# Mutating a nanobody against an ABM domain-containing protein

The target is an ABM domain-containing protein.

Target sequence: MDVSVYTLGIWLVKPGHEDDFVKAWKDMADRTHKDYPGGRGLLMRDRDVPNRFISTGPWASLEQVEQWRASAAFTEGLASVRDIIEHFEPHTLDEAATIG

Starting nanobody, numbered sequentially rather than by an antibody scheme: QVQLVESGGGLVQAGGSLRLSCTASGRTFSIYSMAWFRQAPGKEREFLATVIWSGGRAYYMDSVKGRFTISRDKGKNTVYLQMDSLKPEDTAVYYCTAIDESSLYKQYWGQGTQVTVSS

Structure prediction before any mutation:
Amino acid sequence: MDVSVYTLGIWLVKPGHEDDFVKAWKDMADRTHKDYPGGRGLLMRDRDVPNRFISTGPWASLEQVEQWRASAAFTEGLASVRDIIEHFEPHTLDEAATIG
Amino acid sequence: QVQLVESGGGLVQAGGSLRLSCTASGRTFSIYSMAWFRQAPGKEREFLATVIWSGGRAYYMDSVKGRFTISRDKGKNTVYLQMDSLKPEDTAVYYCTAIDESSLYKQYWGQGTQVTVSS
């Protein structure tokens, strides 16, 4: 898959709800993958702030990201976690540089 | 706590135009995006167009691209849908939505406004 754009989410989860959050995030991501089968999505947990998570995923186009953010997969997925998170910060990103 | 009020619907002949408006109001909100959906009788609700609030970038579904234009007025917290070259197939209840940053991206829905396109 050619990658044009990345999404990134910064999540602050209510303490004690981290395992529930991981499960709900995976369900949301699986739903998204059915509609936009593409690159590998990843959810990472901050080692120093145990209730902070970062999600990221590559996308083929900005159009697909914008379509997804208007979709039920996004809006209902986000609704499913709203009661167990304190903060959510979404980003849509272009690659600025690479190394290696 | 965002309330959305649509207006501008009505009866129009095929080939005609209508402009829908939707104003967001309430306490302590920050719009991330606003969008339009429609639902014809017996059919599922259909996404039409969205606009990202900060930059104004719009995205349209193919079914309305070139005929419908979404725009926003940040100062009035209002989104518009200019509908041109209307067809009987566009007959539906049109709904406004908003995604609010300050409520953890909760999606709010308006009550809808009827658009009827006669042949």

All structures and effects on binding here are computed from a model of the interface, and none is measured.

## CDR3 and the CDR2 edge

The first mutant is L104Y. The binder's Leu104, in CDR3, rests against target Arg82 and His87, and its backbone hydrogen-bonds to Arg82. The substitution is predicted to reduce affinity for the target. No reliable binding geometry emerges to explain why, and the starting design remains the running best.

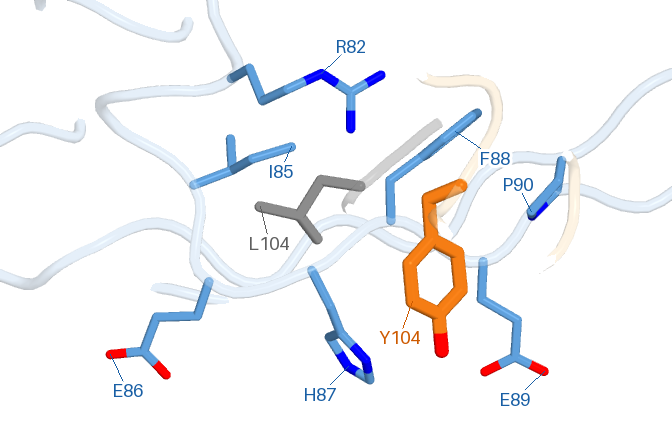
L104Y near target Arg82, His87 and Phe88, with the old side chain gray, the new one orange and target residues blue. Here and below, any dashes link polar atoms that lie close in one sampled model; the description keeps to bonds found in a majority of the models.

Next is L104P+K106E, changing two binder residues that both touch target Arg82. With these in place, the target is predicted to be engaged far worse than by the running best. The complex is too uncertain to read. Proline restricts the backbone and lacks an amide hydrogen, so it could disturb the loop, but its effect cannot be separated from the charge reversal.

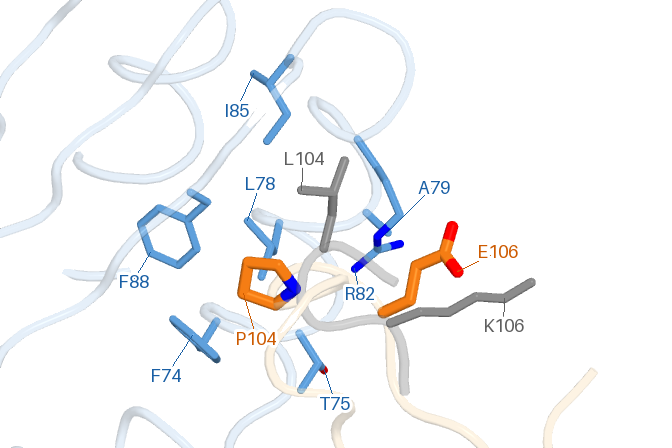
L104P+K106E laid onto the running best's pose, near target Leu78, Arg82 and Ile85.

Q107M replaces a CDR3 glutamine that lies against target Thr75. For the binder carrying it, the modelled association is strongly disfavored relative to the running best. Methionine's contacts cannot be assigned. It is about as long as glutamine, which suggests that the polar amide matters.

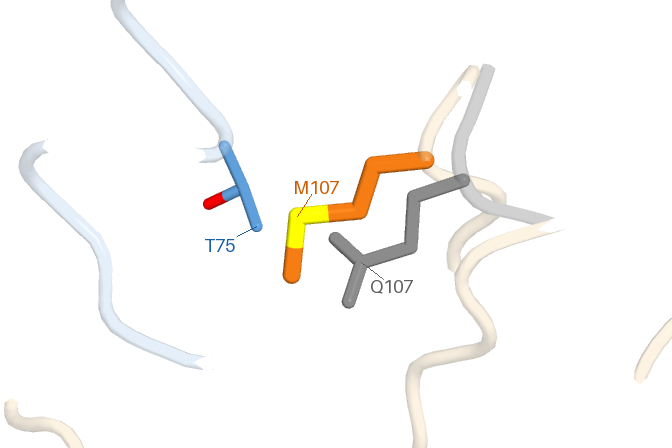
Q107M beside target Thr75.

A58H+I99Y changes a CDR2 alanine with no lasting target contact and a CDR3 isoleucine that grazes target Arg69, Phe74 and Thr75. The pair sharply reduces predicted affinity. The binder finds no dependable placement; tyrosine may crowd the target helix, though the histidine could also be responsible.

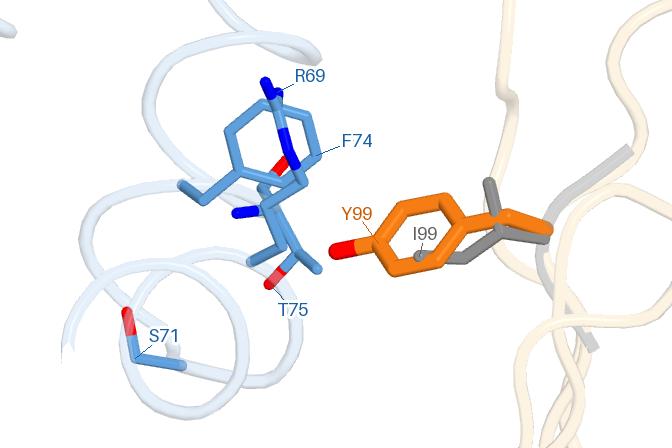
I99Y superimposed on the running best's pose, near target Arg69, Phe74 and Thr75.

A58Y+Y59K alters the same alanine along with binder Tyr59, whose ring sits on target Glu63 and Glu66. With both in place, computed engagement is far worse than for the running best. Lysine near two glutamates looks attractive on paper, but no convincing complex forms. Losing the ring or adding bulk next door may outweigh any charge benefit.

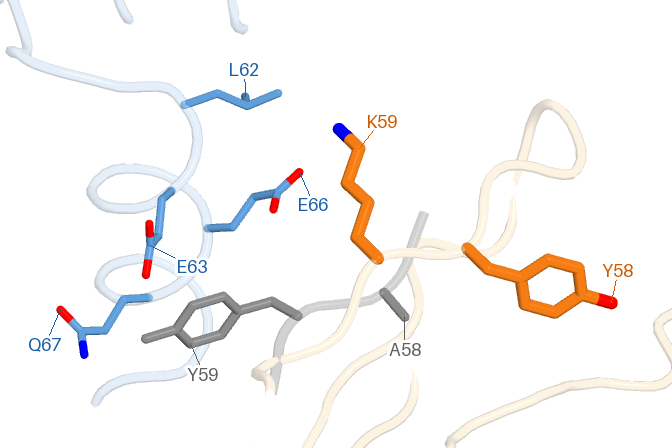
A58Y+Y59K laid onto the running best's pose, beside target Glu63, Glu66 and Gln67.

Y105W enlarges a CDR3 tyrosine that contacts target Leu78, Phe88 and Pro90 and bonds through its backbone to Arg82. For the binder carrying Y105W, the predicted association is favored over the running best. Trp105 keeps those contacts and also reaches target Arg69 and Phe74. The larger indole probably fills this mostly hydrophobic patch more completely, while offering a flat face to the arginine. Elsewhere, binder Tyr59 gains a hydrogen bond to target Glu66, and binder Phe47 loses its contact with target Ala70. Y105W is carried forward.

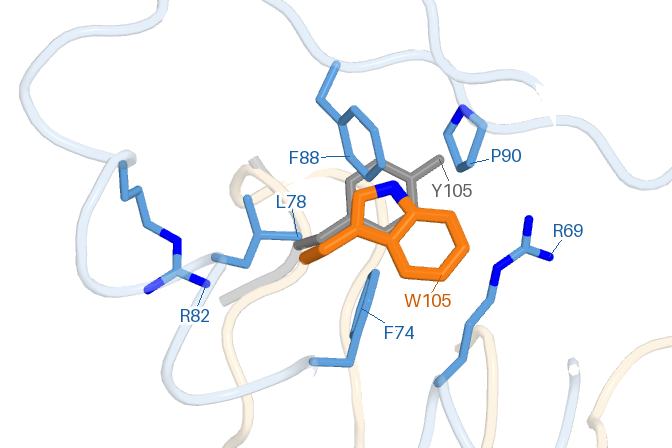
Y105W among target Arg69, Phe74, Leu78, Phe88 and Pro90.

## Around target Glu66 and Arg69

I52S+Q107N shortens a CDR2 isoleucine lying on target Glu66 and the binder glutamine next to target Thr75. The substitutions greatly reduce expected affinity. No trustworthy structure results. Serine may give up useful packing, or asparagine may hold its amide too close to the backbone.

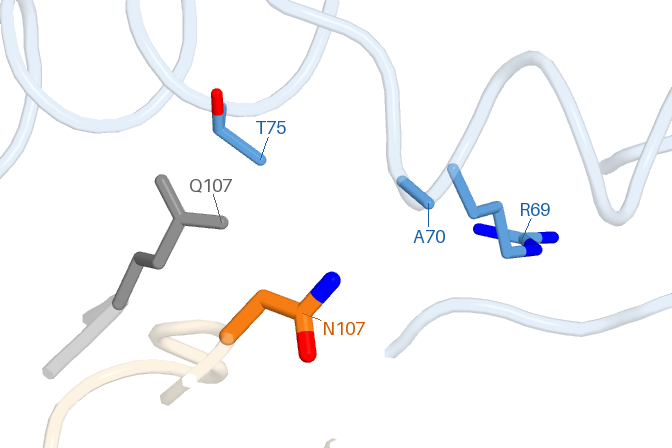
Q107N with target Arg69, Ala70 and Thr75.

Y32L swaps out the CDR1 tyrosine that leans on target Arg69. With Y32L in place, the target is predicted to be engaged much worse than by the running best. Leucine's position is uncertain, but a likely cost is the aromatic ring, which generally suits arginine's flat, charged group better than a branched aliphatic chain does.

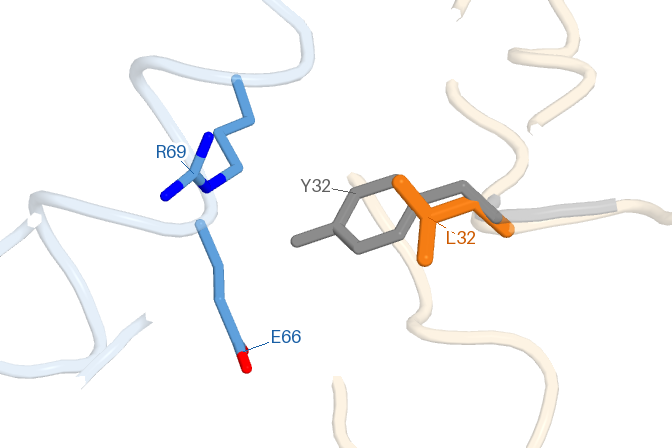
Y32L next to target Glu66 and Arg69.

Y59L+W105L replaces binder Tyr59, now touching target Glu63, Glu66 and Gln67, and binder Trp105 in the hydrophobic patch. For this mutant, the computed association is heavily disfavored relative to the running best. Its contacts remain unresolved. Leucine can neither make tyrosine's side-chain hydrogen bond nor cover the indole's area, and either shortfall could matter.

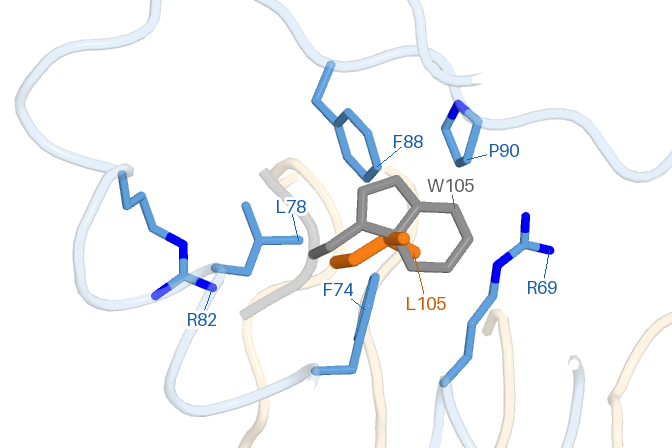
W105L overlaid on the running best's pose, among target Phe74, Leu78, Phe88 and Pro90.

Y59M+L104P changes that same tyrosine and the CDR3 leucine whose backbone bonds to target Arg82. Together they lower predicted affinity by a wide margin, leaving no clear binding mode. Both mutants containing Pro104 fare badly, which makes proline a suspect, although neither tests it alone.

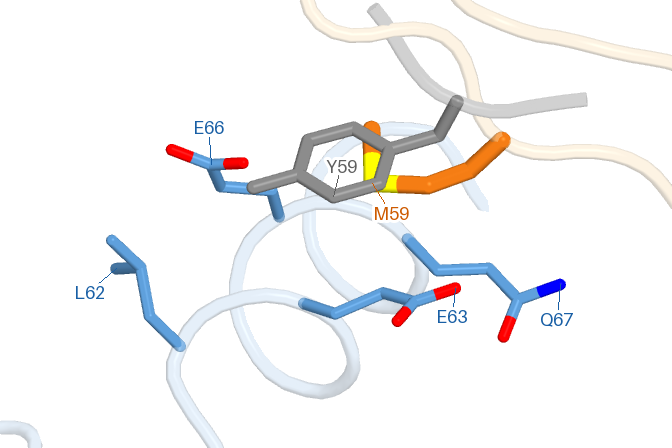
Y59M beside target Glu63, Glu66 and Gln67.

T50N+G55N puts two asparagines into CDR2, where Thr50 rests on target Ala70 and Gly55 has no consistent partner. With these in place, the target is predicted to be engaged better than by the running best. Asn50 only brushes Ala70, while Asn55 hydrogen-bonds to target Glu66. An extra donor for that carboxylate is a plausible source of the gain, but the two mutations are not tested separately. Both are carried forward.

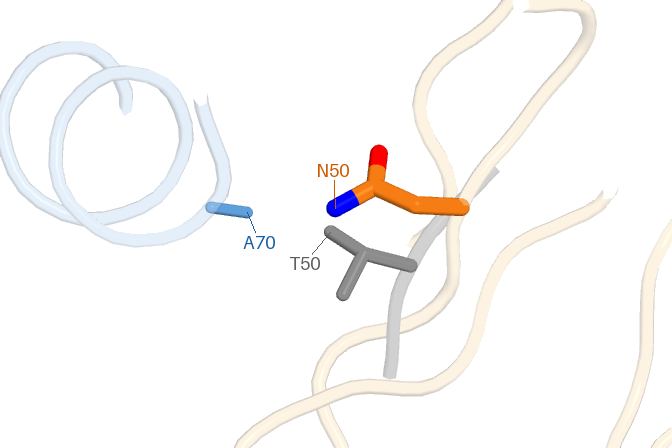
T50N next to target Ala70.

N55H+S103E replaces the new binder asparagine at target Glu66 and a CDR3 serine that grazes target Arg82. For the binder carrying both, the modelled association is disfavored relative to the running best. His55 still bonds to Glu66. Glu103 gains a backbone hydrogen bond to Arg82, while binder Trp105 loses its own. The loop may be trading one bond for a less useful one, and the added charge yields no salt bridge.

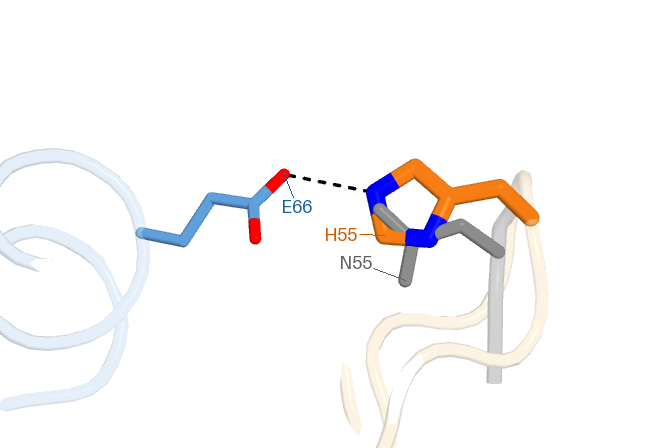
N55H beside target Glu66.

## Target Ala70, the hydrophobic patch and Arg82

N50Y+W105F changes binder Asn50, lightly touching target Ala70, and binder Trp105, which lies against target Arg69, Phe74, Phe88 and Pro90. The substitutions steeply reduce computed affinity. The model settles on no reliable arrangement. Phenylalanine may underfill the patch, or tyrosine may be too large beside Ala70.

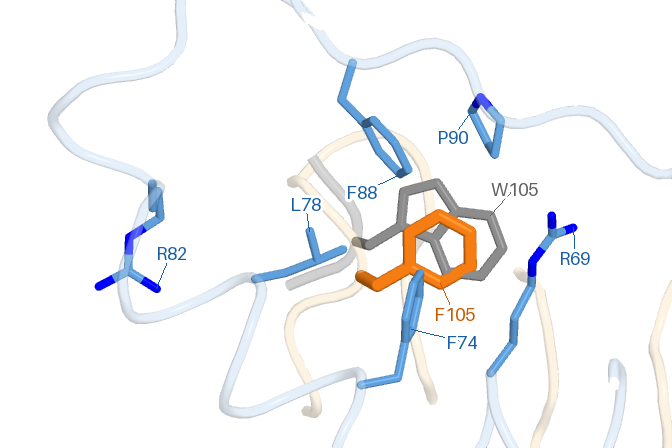
W105F among target Arg69, Phe74, Phe88 and Pro90.

Y59N+W105Y removes the CDR2 ring from target Glu63, Glu66 and Gln67 and returns the binder residue in the hydrophobic patch to tyrosine. With this pair in place, predicted engagement is far worse than for the running best. The new contacts cannot be trusted, but the result fits the earlier preference for tryptophan, and Asn59 may add to the loss.

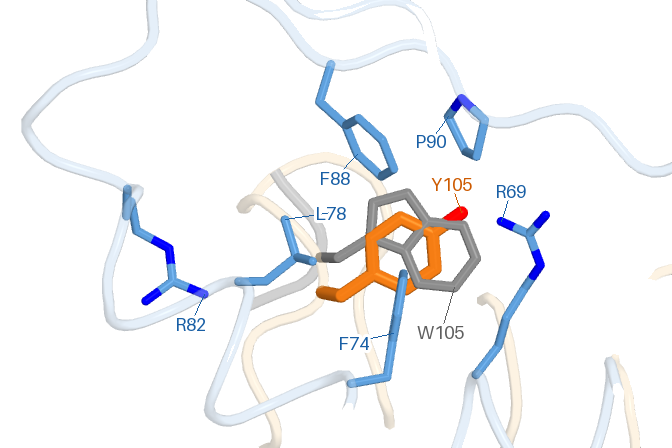
W105Y with target Arg69, Phe74, Leu78 and Phe88.

Y32T+I99P alters binder Tyr32, on target Arg69, and binder Ile99, now seated against target Ala70 and Thr75. For this mutant, the expected association is strongly disfavored relative to the running best. No credible complex emerges. Threonine, like leucine before it, removes the ring at position 32, and proline could also distort CDR3.

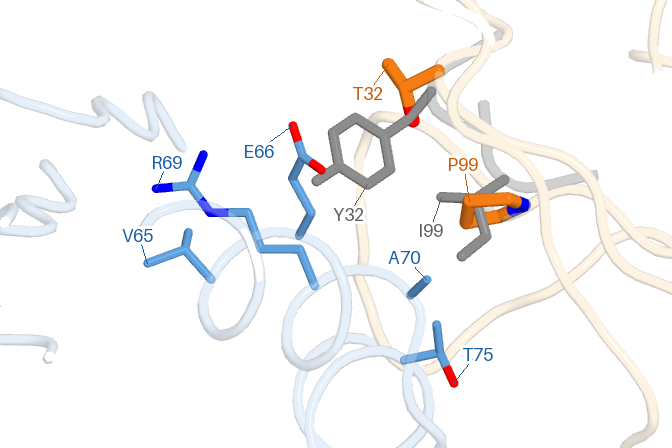
Y32T+I99P laid onto the running best's pose, near target Arg69, Ala70 and Thr75.

S33A+K106E changes a CDR1 serine that skims target Ala70 and the CDR3 lysine lying against target Arg82. The substitutions enhance predicted affinity. Ala33 and Glu106 make only light contact with those same partners. Elsewhere, binder Tyr32 gains a hydrogen bond to the backbone of target Glu66 and binder Asn50 gains one to target Gln67, while binder Tyr59 lets go of target Glu63 and Glu66.

Removing a positive charge beside Arg82 may relieve repulsion, and the small alanine may let CDR1 settle against the helix, but neither can be credited alone. The result also casts more suspicion on proline in L104P+K106E. Both mutations are carried forward.

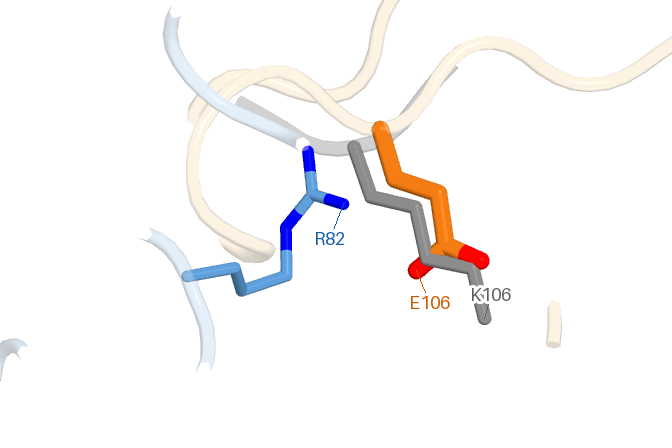
K106E beside target Arg82.

A33T enlarges the binder alanine that just reaches target Ala70. With A33T in place, the target is predicted to be engaged far worse than by the running best. Thr33 presses on Ala70, and binder Tyr59 recovers its former contacts. However, binder Tyr32 and Asn50 lose their new hydrogen bonds, and Tyr32 comes off Ala70. The branched side chain probably holds this part of the binder away from the helix.

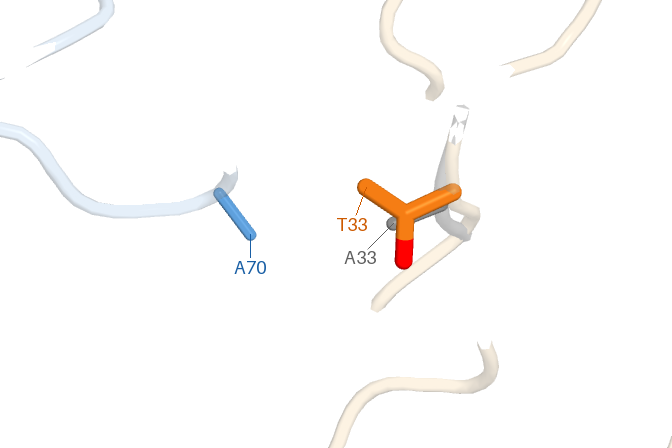
A33T next to target Ala70.

L104Y is now tried in a background where binder Leu104 touches target Arg82 and Ile85 and bonds through its backbone to Arg82. For the binder carrying it, the computed association is about on par with the running best. Tyr104 keeps the backbone bond, hydrogen-bonds to target His87 and rests on target Phe88, while binder Trp105 regains its backbone bond to Arg82. These gains may simply offset the lost leucine packing. The mutation is not kept, though its different outcome in the starting design suggests that its effect depends on the surrounding residues.

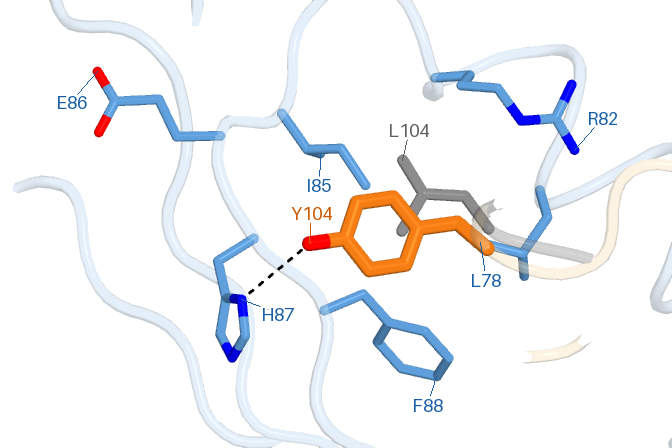
L104Y among target Arg82, Ile85, His87 and Phe88.

## The whole interface

The best design overall carries S33A+T50N+G55N+Y105W+K106E. It is predicted to bind far better than the starting nanobody, and its interface is modelled with confidence.

Final sequence: QVQLVESGGGLVQAGGSLRLSCTASGRTFSIYAMAWFRQAPGKEREFLANVIWSNGRAYYMDSVKGRFTISRDKGKNTVYLQMDSLKPEDTAVYYCTAIDESSLWEQYWGQGTQVTVSS

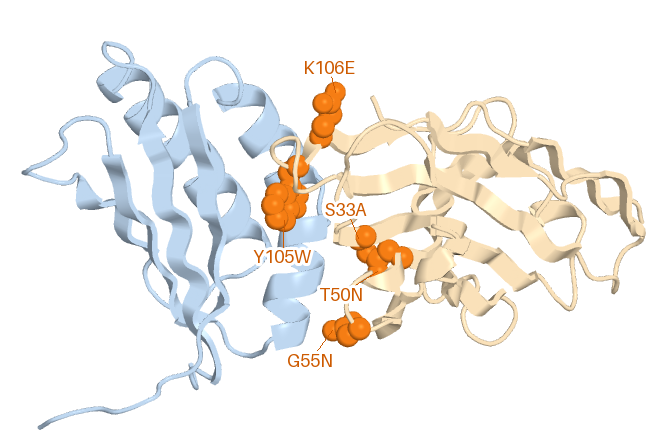
The final complex, with the target pale blue, the binder pale orange and side chains that differ from the start as orange spheres.

The predictions favor tryptophan at binder position 105, covering target Arg69, Phe74, Leu78, Phe88 and Pro90 and hydrogen-bonding to the Arg69 backbone. This is the only gain traced to a single mutation. Next door, leucine or tyrosine at 104 keeps a backbone bond to target Arg82 in the final background.

Along the target's helical face, they favor tyrosine at binder position 32 against target Arg69, and a very small residue at 33 beside target Ala70. Evidence from paired mutations supports asparagines at 50 and 55, bonding to target Gln67 and Glu66 respectively, and glutamate over lysine at 106. Binder Ile52, Tyr59 and Ile99 supply further packing, though each is mutated only alongside another position. Binder Arg57, never mutated, forms a salt bridge with target Glu66.

The predictions argue against leucine at 32, threonine at 33 and methionine at 107. With less certainty about the individual cause, they also disfavor proline at 99 or 104, a smaller side chain at 105, and loss of the ring at 59.